The target was a STAS domain-containing protein from Myxococcaceae.

Target sequence: MYTFDESLWPLAIVQRSDTTTDSEMESILRSLSKLIHRREPYVLIIDFSRSRPLTHSQRMLLAEHQAQTADLAREYCKGFFVVINSTTARLARAVTSFVRPEADQHEEVASLTEALERAAVRFEQAGVTRGAIIARAQARR

Starting nanobody, numbered sequentially along its chain: QLQLVESGGGLVQAGGSMRLSCAASRNIFAFTVGWHRQAPGKQRELVAKIFVSSADYADSVKGRFTISRDNTKNTVYLQMNSLKVEDTAVYYCAANDVILDPDYWGQGTQVTVSS

All structures and binding outcomes described here were computed by a model rather than measured.

## Round 1: Ser54Ala

The mutation Ser54Ala, in the binder's CDR2, improved the modelled interface and became the current lead. Like the serine, the alanine rested against target Asp22 and Ser23, although binder Phe51 lost its packing on Asp22. The serine had made no hydrogen bond to the target, so removing its hydroxyl may have spared the cost of burying an unpaired polar group.

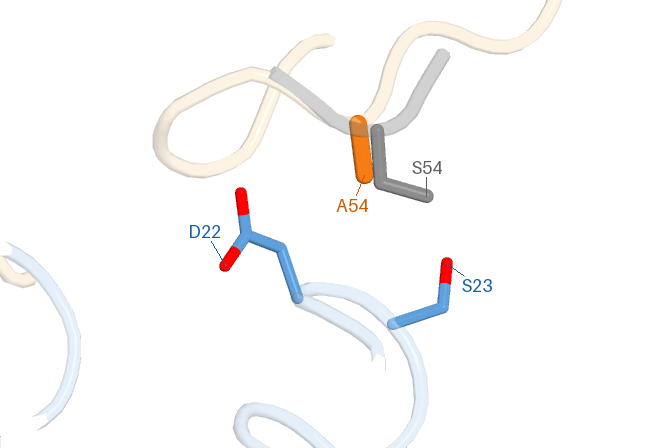
Ser54Ala beside target Asp22 and Ser23, with the old side chain in gray, the new one in orange and target residues in blue. These views use one predicted model apiece and draw its polar contacts as dashes; the discussion ignores those that don't recur across predictions.

## Round 2: Phe29Leu, Ser53Thr and Asp56Glu

Phe29Leu in CDR1, with Ser53Thr and Asp56Glu in CDR2, was predicted to boost binding, and all three were carried forward. The leucine kept the hydrophobic contact with target Met60 and Leu61 but gave up Ser57. Binder Thr53 preserved the backbone and side-chain hydrogen bonds to target Asp22, while position 56 had no lasting contact before or after. Elsewhere, binder Phe51 regained target Asp22, and binder Val52 lost contact with target Leu61. The gain could not be assigned to any one mutation.

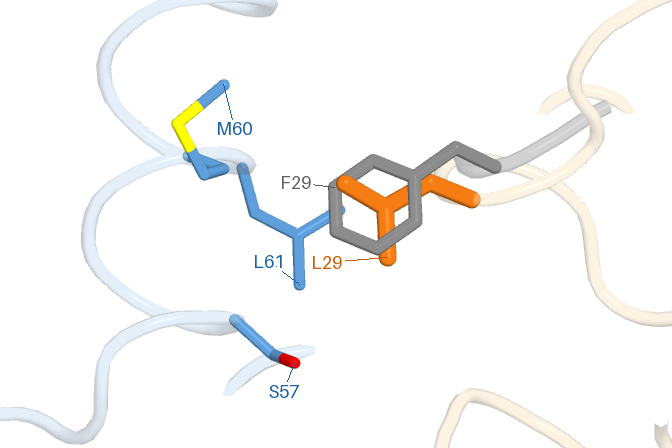
Phe29Leu with target Ser57, Met60 and Leu61.

## Round 3: Leu29Ile, Ala30His and Phe51His

With Leu29Ile and Ala30His in CDR1 and Phe51His in CDR2, the nanobody was far less likely to bind, by the model. It could not be placed reliably on the target. In the current lead, Phe51 lay against target Asp22, Glu26 and Leu61. A smaller, more polar ring may have filled that site poorly, though the CDR1 mutations could also have been responsible.

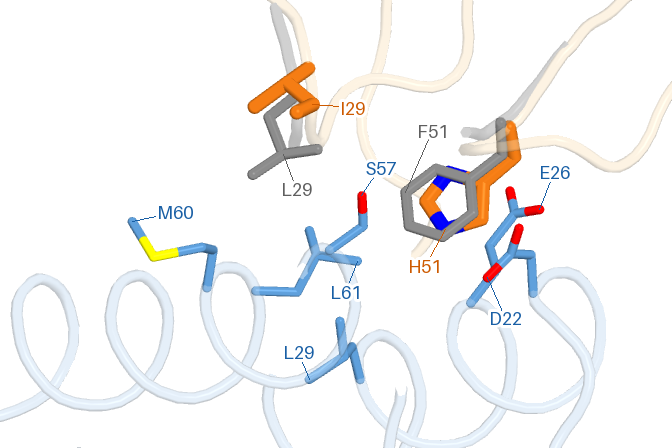
Phe51His and Leu29Ile, overlaid on the earlier design's pose, with target Asp22, Glu26, Met60 and Leu61.

## Round 4: Asn96Asp

Asn96Asp, in CDR3, lowered the predicted affinity and was not kept. The asparagine's hydrogen bond to target Arg30 became a salt bridge. Opposite charges attract, but a carboxylate is costlier to remove from water than an amide, and that cost may have outweighed the attraction.

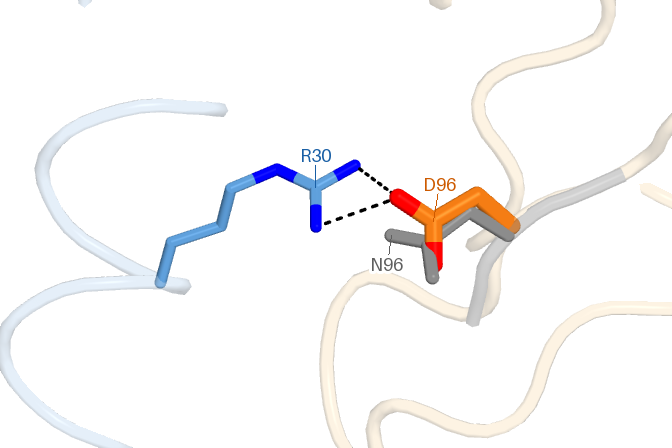
Asn96Asp beside target Arg30.

## Round 5: Thr53His, Ala54Tyr and Asn96Trp

When Thr53His and Ala54Tyr in CDR2 were combined with Asn96Trp in CDR3, the modelled interface deteriorated sharply. No dependable complex emerged. Bulky rings had replaced compact residues that hydrogen-bonded to target Asp22 and Arg30 or sat against Asp22 and Ser23, so crowding and lost hydrogen bonds were both plausible causes.

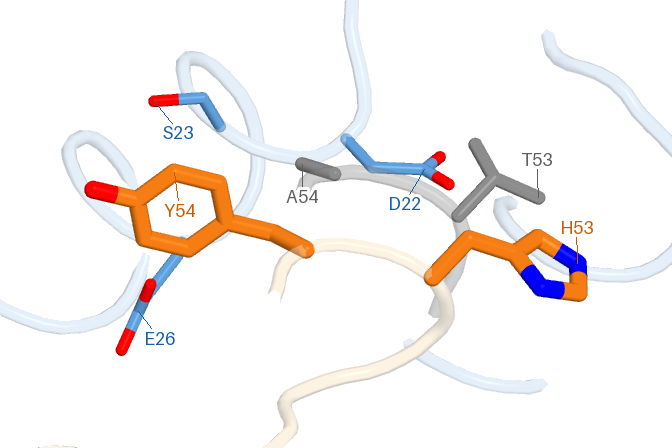
Ala54Tyr and Thr53His with target Asp22, Ser23 and Glu26.

## Round 6: Leu29Tyr, Asp97Met and Leu100Gln

Leu29Tyr in CDR1, together with Asp97Met and Leu100Gln in CDR3, was predicted to diminish binding greatly. The variant's position on the target was uncertain. Binder Asp97 and Leu100 had only grazed the target, whereas binder Leu29 had packed against target Met60 and Leu61. A polar hydroxyl may suit that hydrophobic patch poorly, but the tyrosine was not tested alone.

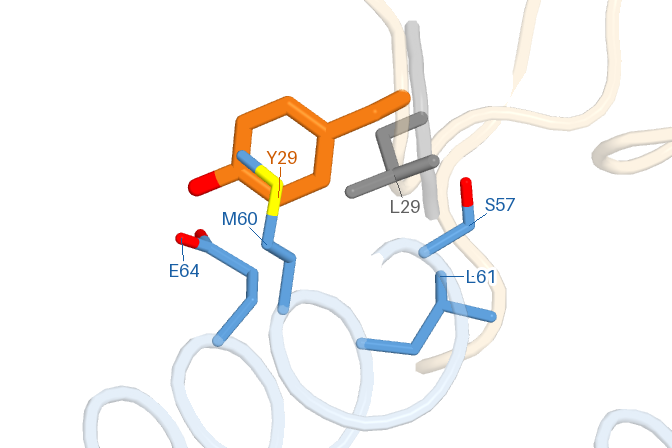
Leu29Tyr with target Ser57, Met60, Leu61 and Glu64.

## Round 7: Phe51Ile

After the single CDR2 mutation Phe51Ile, predicted affinity was much lower, and the model found no convincing arrangement of the two proteins. Since isoleucine is also hydrophobic, the surface formed by target Asp22, Glu26 and Leu61 appeared to need the reach and flat face of the phenyl ring.

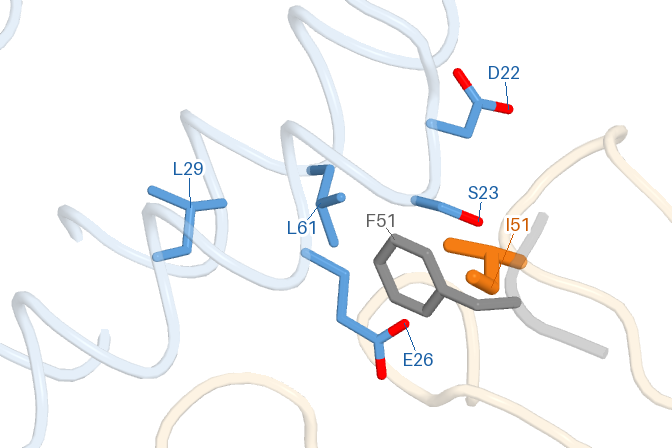
Phe51Ile with target Asp22, Ser23, Glu26, Leu29 and Leu61.

## Round 8: Val98Gln

Val98Gln, in CDR3, left the design far less likely to bind, according to the model, and its contacts could not be read with confidence. The valine had nestled against target Leu29 and Arg30. A longer side chain ending in an amide probably matched the leucine and the arginine's aliphatic stem poorly.

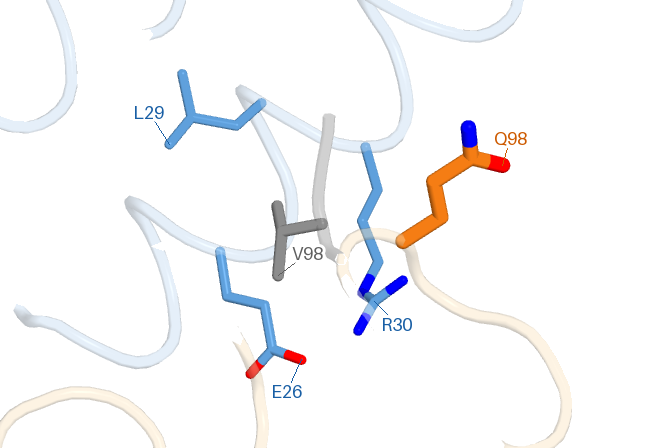
Val98Gln, overlaid on the earlier design's pose, with target Glu26, Leu29 and Arg30.

## Round 9: Leu29Tyr, Ala30Tyr and Thr32His

The CDR1 mutations Leu29Tyr, Ala30Tyr and Thr32His made the modelled interface deteriorate severely, leaving no trustworthy placement. Binder Thr32 had hydrogen-bonded to target Glu26 and Arg30, and binder Ala30 had brushed target Leu61 and Glu64. Three rings may have overfilled the space between the loop and the target's helices.

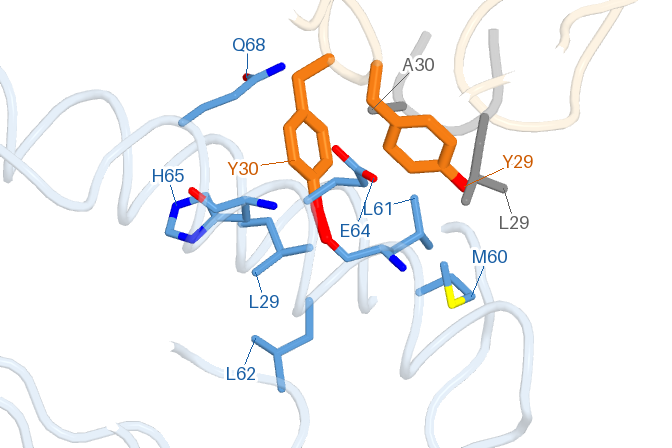
Ala30Tyr and Leu29Tyr with target Met60, Leu61, Glu64, His65 and Gln68.

## Round 10: Ala30Ile, Asn96Glu and Val98Gln

Ala30Ile in CDR1, with Asn96Glu and Val98Gln in CDR3, gave a far lower predicted affinity and no well-defined complex. Val98Gln had been very damaging alone and could have accounted for the result. The glutamate also put an acid at binder position 96, where aspartate had been unfavorable opposite target Arg30.

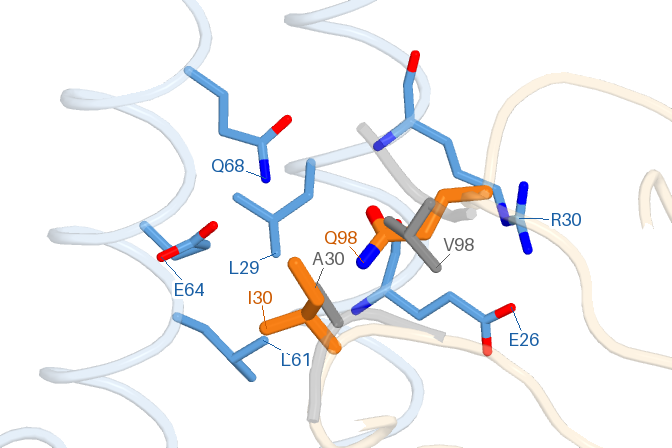
Val98Gln and Ala30Ile, overlaid on the earlier design's pose, with target Leu29, Arg30, Leu61 and Glu64.

## Round 11: Leu29Asn, Thr32Ser and Leu100Asp

Leu29Asn and Thr32Ser in CDR1, joined by Leu100Asp in CDR3, were predicted to diminish binding substantially. The asparagine lost target Met60 and only skimmed Leu61, and the serine failed to keep the hydrogen bonds to target Glu26 and Arg30. Binder position 100 stayed marginal, while binder Phe51 lost its packing on target Asp22. Threonine's methyl group may have helped orient its hydroxyl, although the mutations' effects could not be separated.

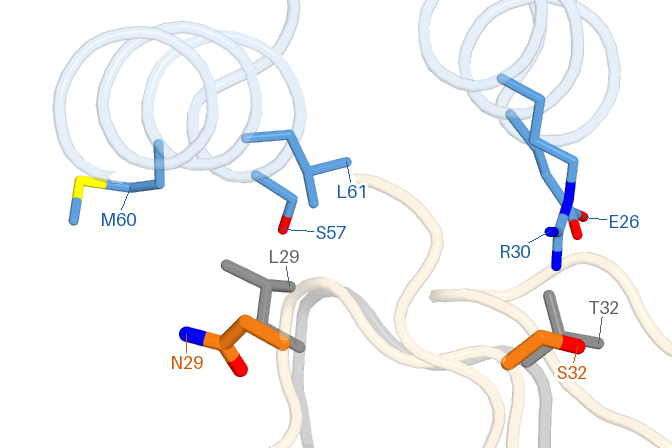
Leu29Asn and Thr32Ser with target Glu26, Arg30, Met60 and Leu61.

## Round 12: Phe51Trp

With Phe51Trp in CDR2, the model judged the nanobody much less likely to bind and could not settle on a complex. Tryptophan is aromatic, but its larger ring system may not have fitted among target Asp22, Glu26 and Leu61. Taken with the isoleucine result, this suggested a site selective for both size and shape.

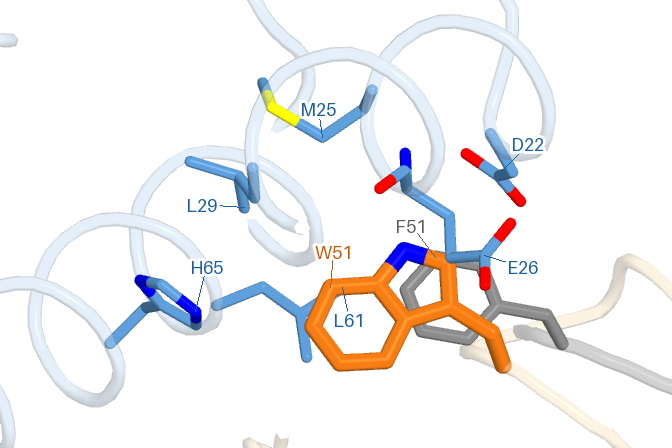
Phe51Trp with target Asp22, Met25, Glu26, Leu29, Leu61 and His65.

## Round 13: Ala30Leu, Thr32Tyr and Val98Leu

Ala30Leu and Thr32Tyr in CDR1, along with Val98Leu in CDR3, lowered predicted affinity steeply. No reliable binding geometry was obtained. Every mutation enlarged a side chain, and binder positions 32 and 98 both adjoined target Arg30 in the current lead, so crowding there was a possible explanation.

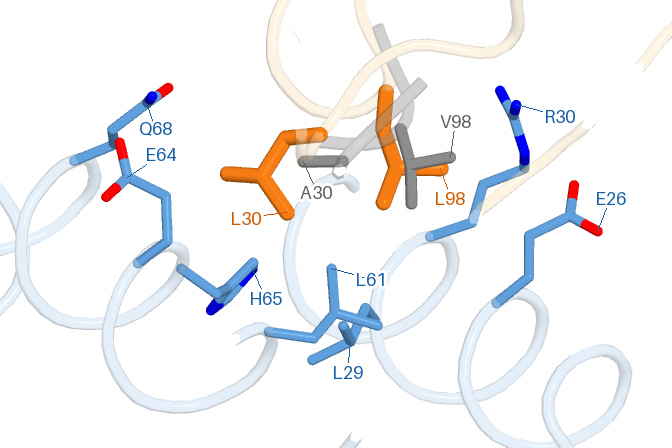
Val98Leu and Ala30Leu with target Glu26, Leu29, Arg30, Leu61 and Glu64.

## Round 14: Pro102Lys

Pro102Lys, in CDR3, raised the predicted affinity and was taken into the current lead. Neither residue made persistent contact with the target, and binder Ile99 lost its backbone hydrogen bond to target Ser33. The contacts therefore did not explain the gain. Releasing proline's backbone constraint may have let the loop settle differently.

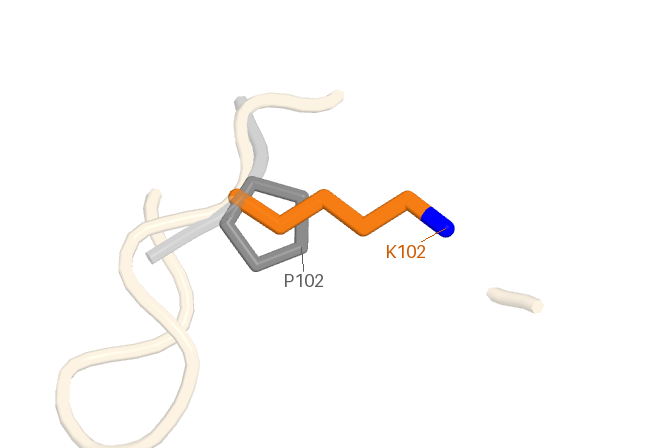
Pro102Lys, with no target residue near enough to be drawn.

## Round 15: Asp97Asn

Asp97Asn, also in CDR3, left predicted affinity essentially unchanged, and the current lead was retained. The asparagine formed a hydrogen bond to target Gln68, whereas the aspartate had had no stable partner on the target. Such a bond may add little if it merely replaces bonds to water.

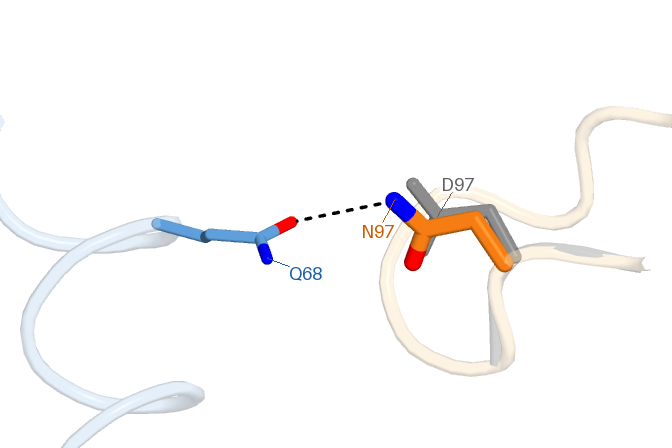
Asp97Asn beside target Gln68.

## Round 16: Thr32Ile, Asn96Arg and Val98Ile

On introducing Thr32Ile in CDR1 with Asn96Arg and Val98Ile in CDR3, the modelled interface deteriorated. Binder Ile32 leaned on target Glu26 but lacked the threonine's hydrogen bonds, and binder Arg96 replaced a hydrogen bond to target Arg30 with a nearby like charge. Binder Ile98 kept the valine's contacts. Elsewhere, binder Leu29 lost target Leu61, and binder Ala54 lost target Asp22 and Ser23. A salt bridge gained between binder Asp101 and target Arg30 evidently did not compensate.

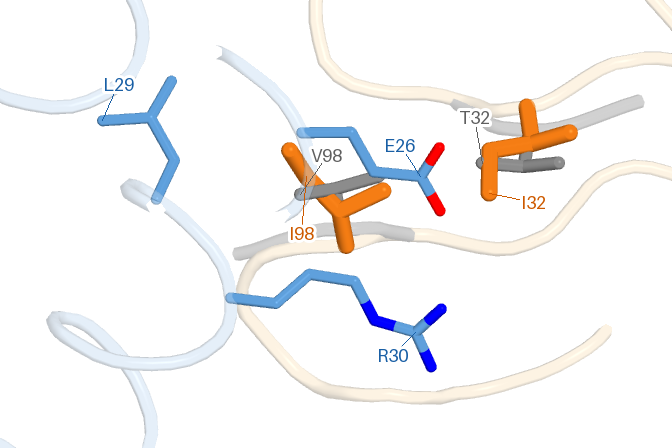
Val98Ile and Thr32Ile with target Glu26, Leu29 and Arg30.

## Round 17: Ala54Lys, Ile99Ser and Leu100His

Ala54Lys in CDR2, with Ile99Ser and Leu100His in CDR3, made binding far less likely in the model. The lysine scarcely met target Asp22 and Ser23, and the serine reduced the isoleucine's packing on target Glu64, His65 and Gln68 to glancing contacts in that region. The histidine gained packing on target Gln68, while binder Leu29 exchanged target Leu61 for Glu64. The losses at binder positions 54 and 99 could each have contributed.

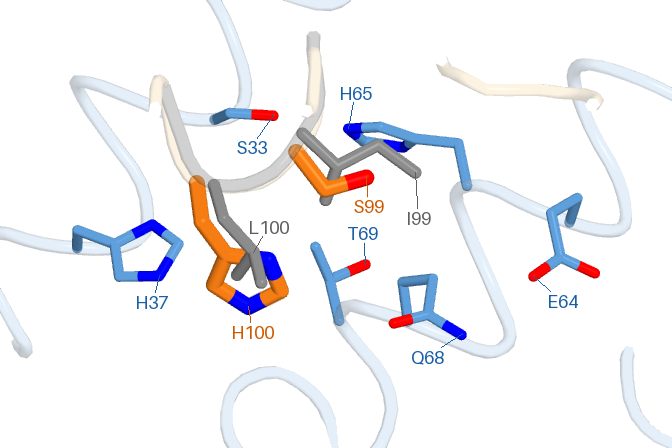
Ile99Ser and Leu100His with target Ser33, His37, Glu64, His65, Gln68 and Thr69.

## Round 18: Ala54Lys

On its own, Ala54Lys was predicted to diminish binding greatly, so the preceding result could not be blamed specifically on Ile99Ser. The alanine's close fit against target Asp22 and Ser23 gave way to faint contact, and no salt bridge formed with the aspartate. Small size appeared to matter more than complementary charge at this CDR2 position.

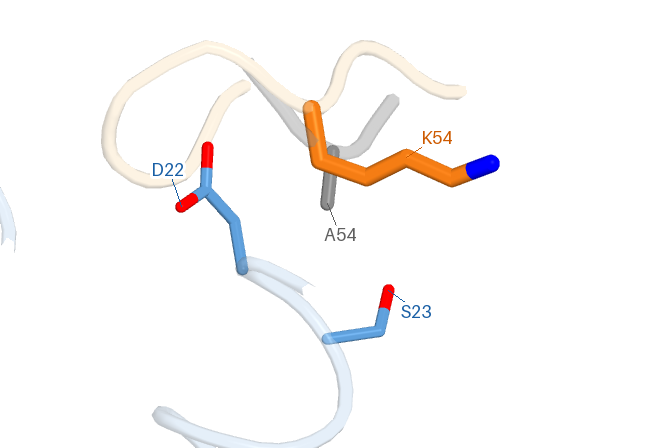
Ala54Lys beside target Asp22 and Ser23.

## The final design and the target's preferences

The best design came from round 14 and carried Phe29Leu, Ser53Thr, Ser54Ala, Asp56Glu and Pro102Lys. Its interface was modelled with confidence, and its predicted affinity was far higher than that of the starting nanobody.

Final sequence: QLQLVESGGGLVQAGGSMRLSCAASRNILAFTVGWHRQAPGKQRELVAKIFVTAAEYADSVKGRFTISRDNTKNTVYLQMNSLKVEDTAVYYCAANDVILDKDYWGQGTQVTVSS

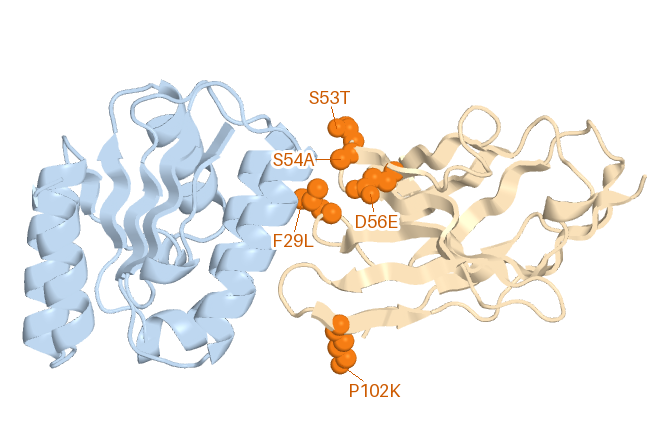
The final complex, with the target in pale blue, the binder in pale orange and side chains that differ from the start as orange spheres.

The predictions favored closely fitted, uncharged side chains against two helical stretches of the target. Around target Asp22 and Ser23, they favored binder Val52 for packing, a small hydrogen-bonding residue at 53 and alanine at 54. Binder Phe51 spanned both stretches, and neither isoleucine nor tryptophan could replace it. Target Glu26 and Arg30 were best served by neutral hydrogen-bonding partners, binder Thr32 for both and Asn96 for the arginine. Hydrophobic binder residues completed the interface: Leu29 on target Met60 and Leu61, Val98 on target Leu29 and Arg30, and Ile99 on target Glu64, His65 and Gln68.

In the binder, the predictions disfavored lysine at 54 and aspartate at 96, despite the opposite charges nearby, as well as glutamine at 98. Bulky substitutions in CDR1 also fared poorly, although they were tested only in combination. Outside the contact surface, the model preferred lysine to proline at binder position 102.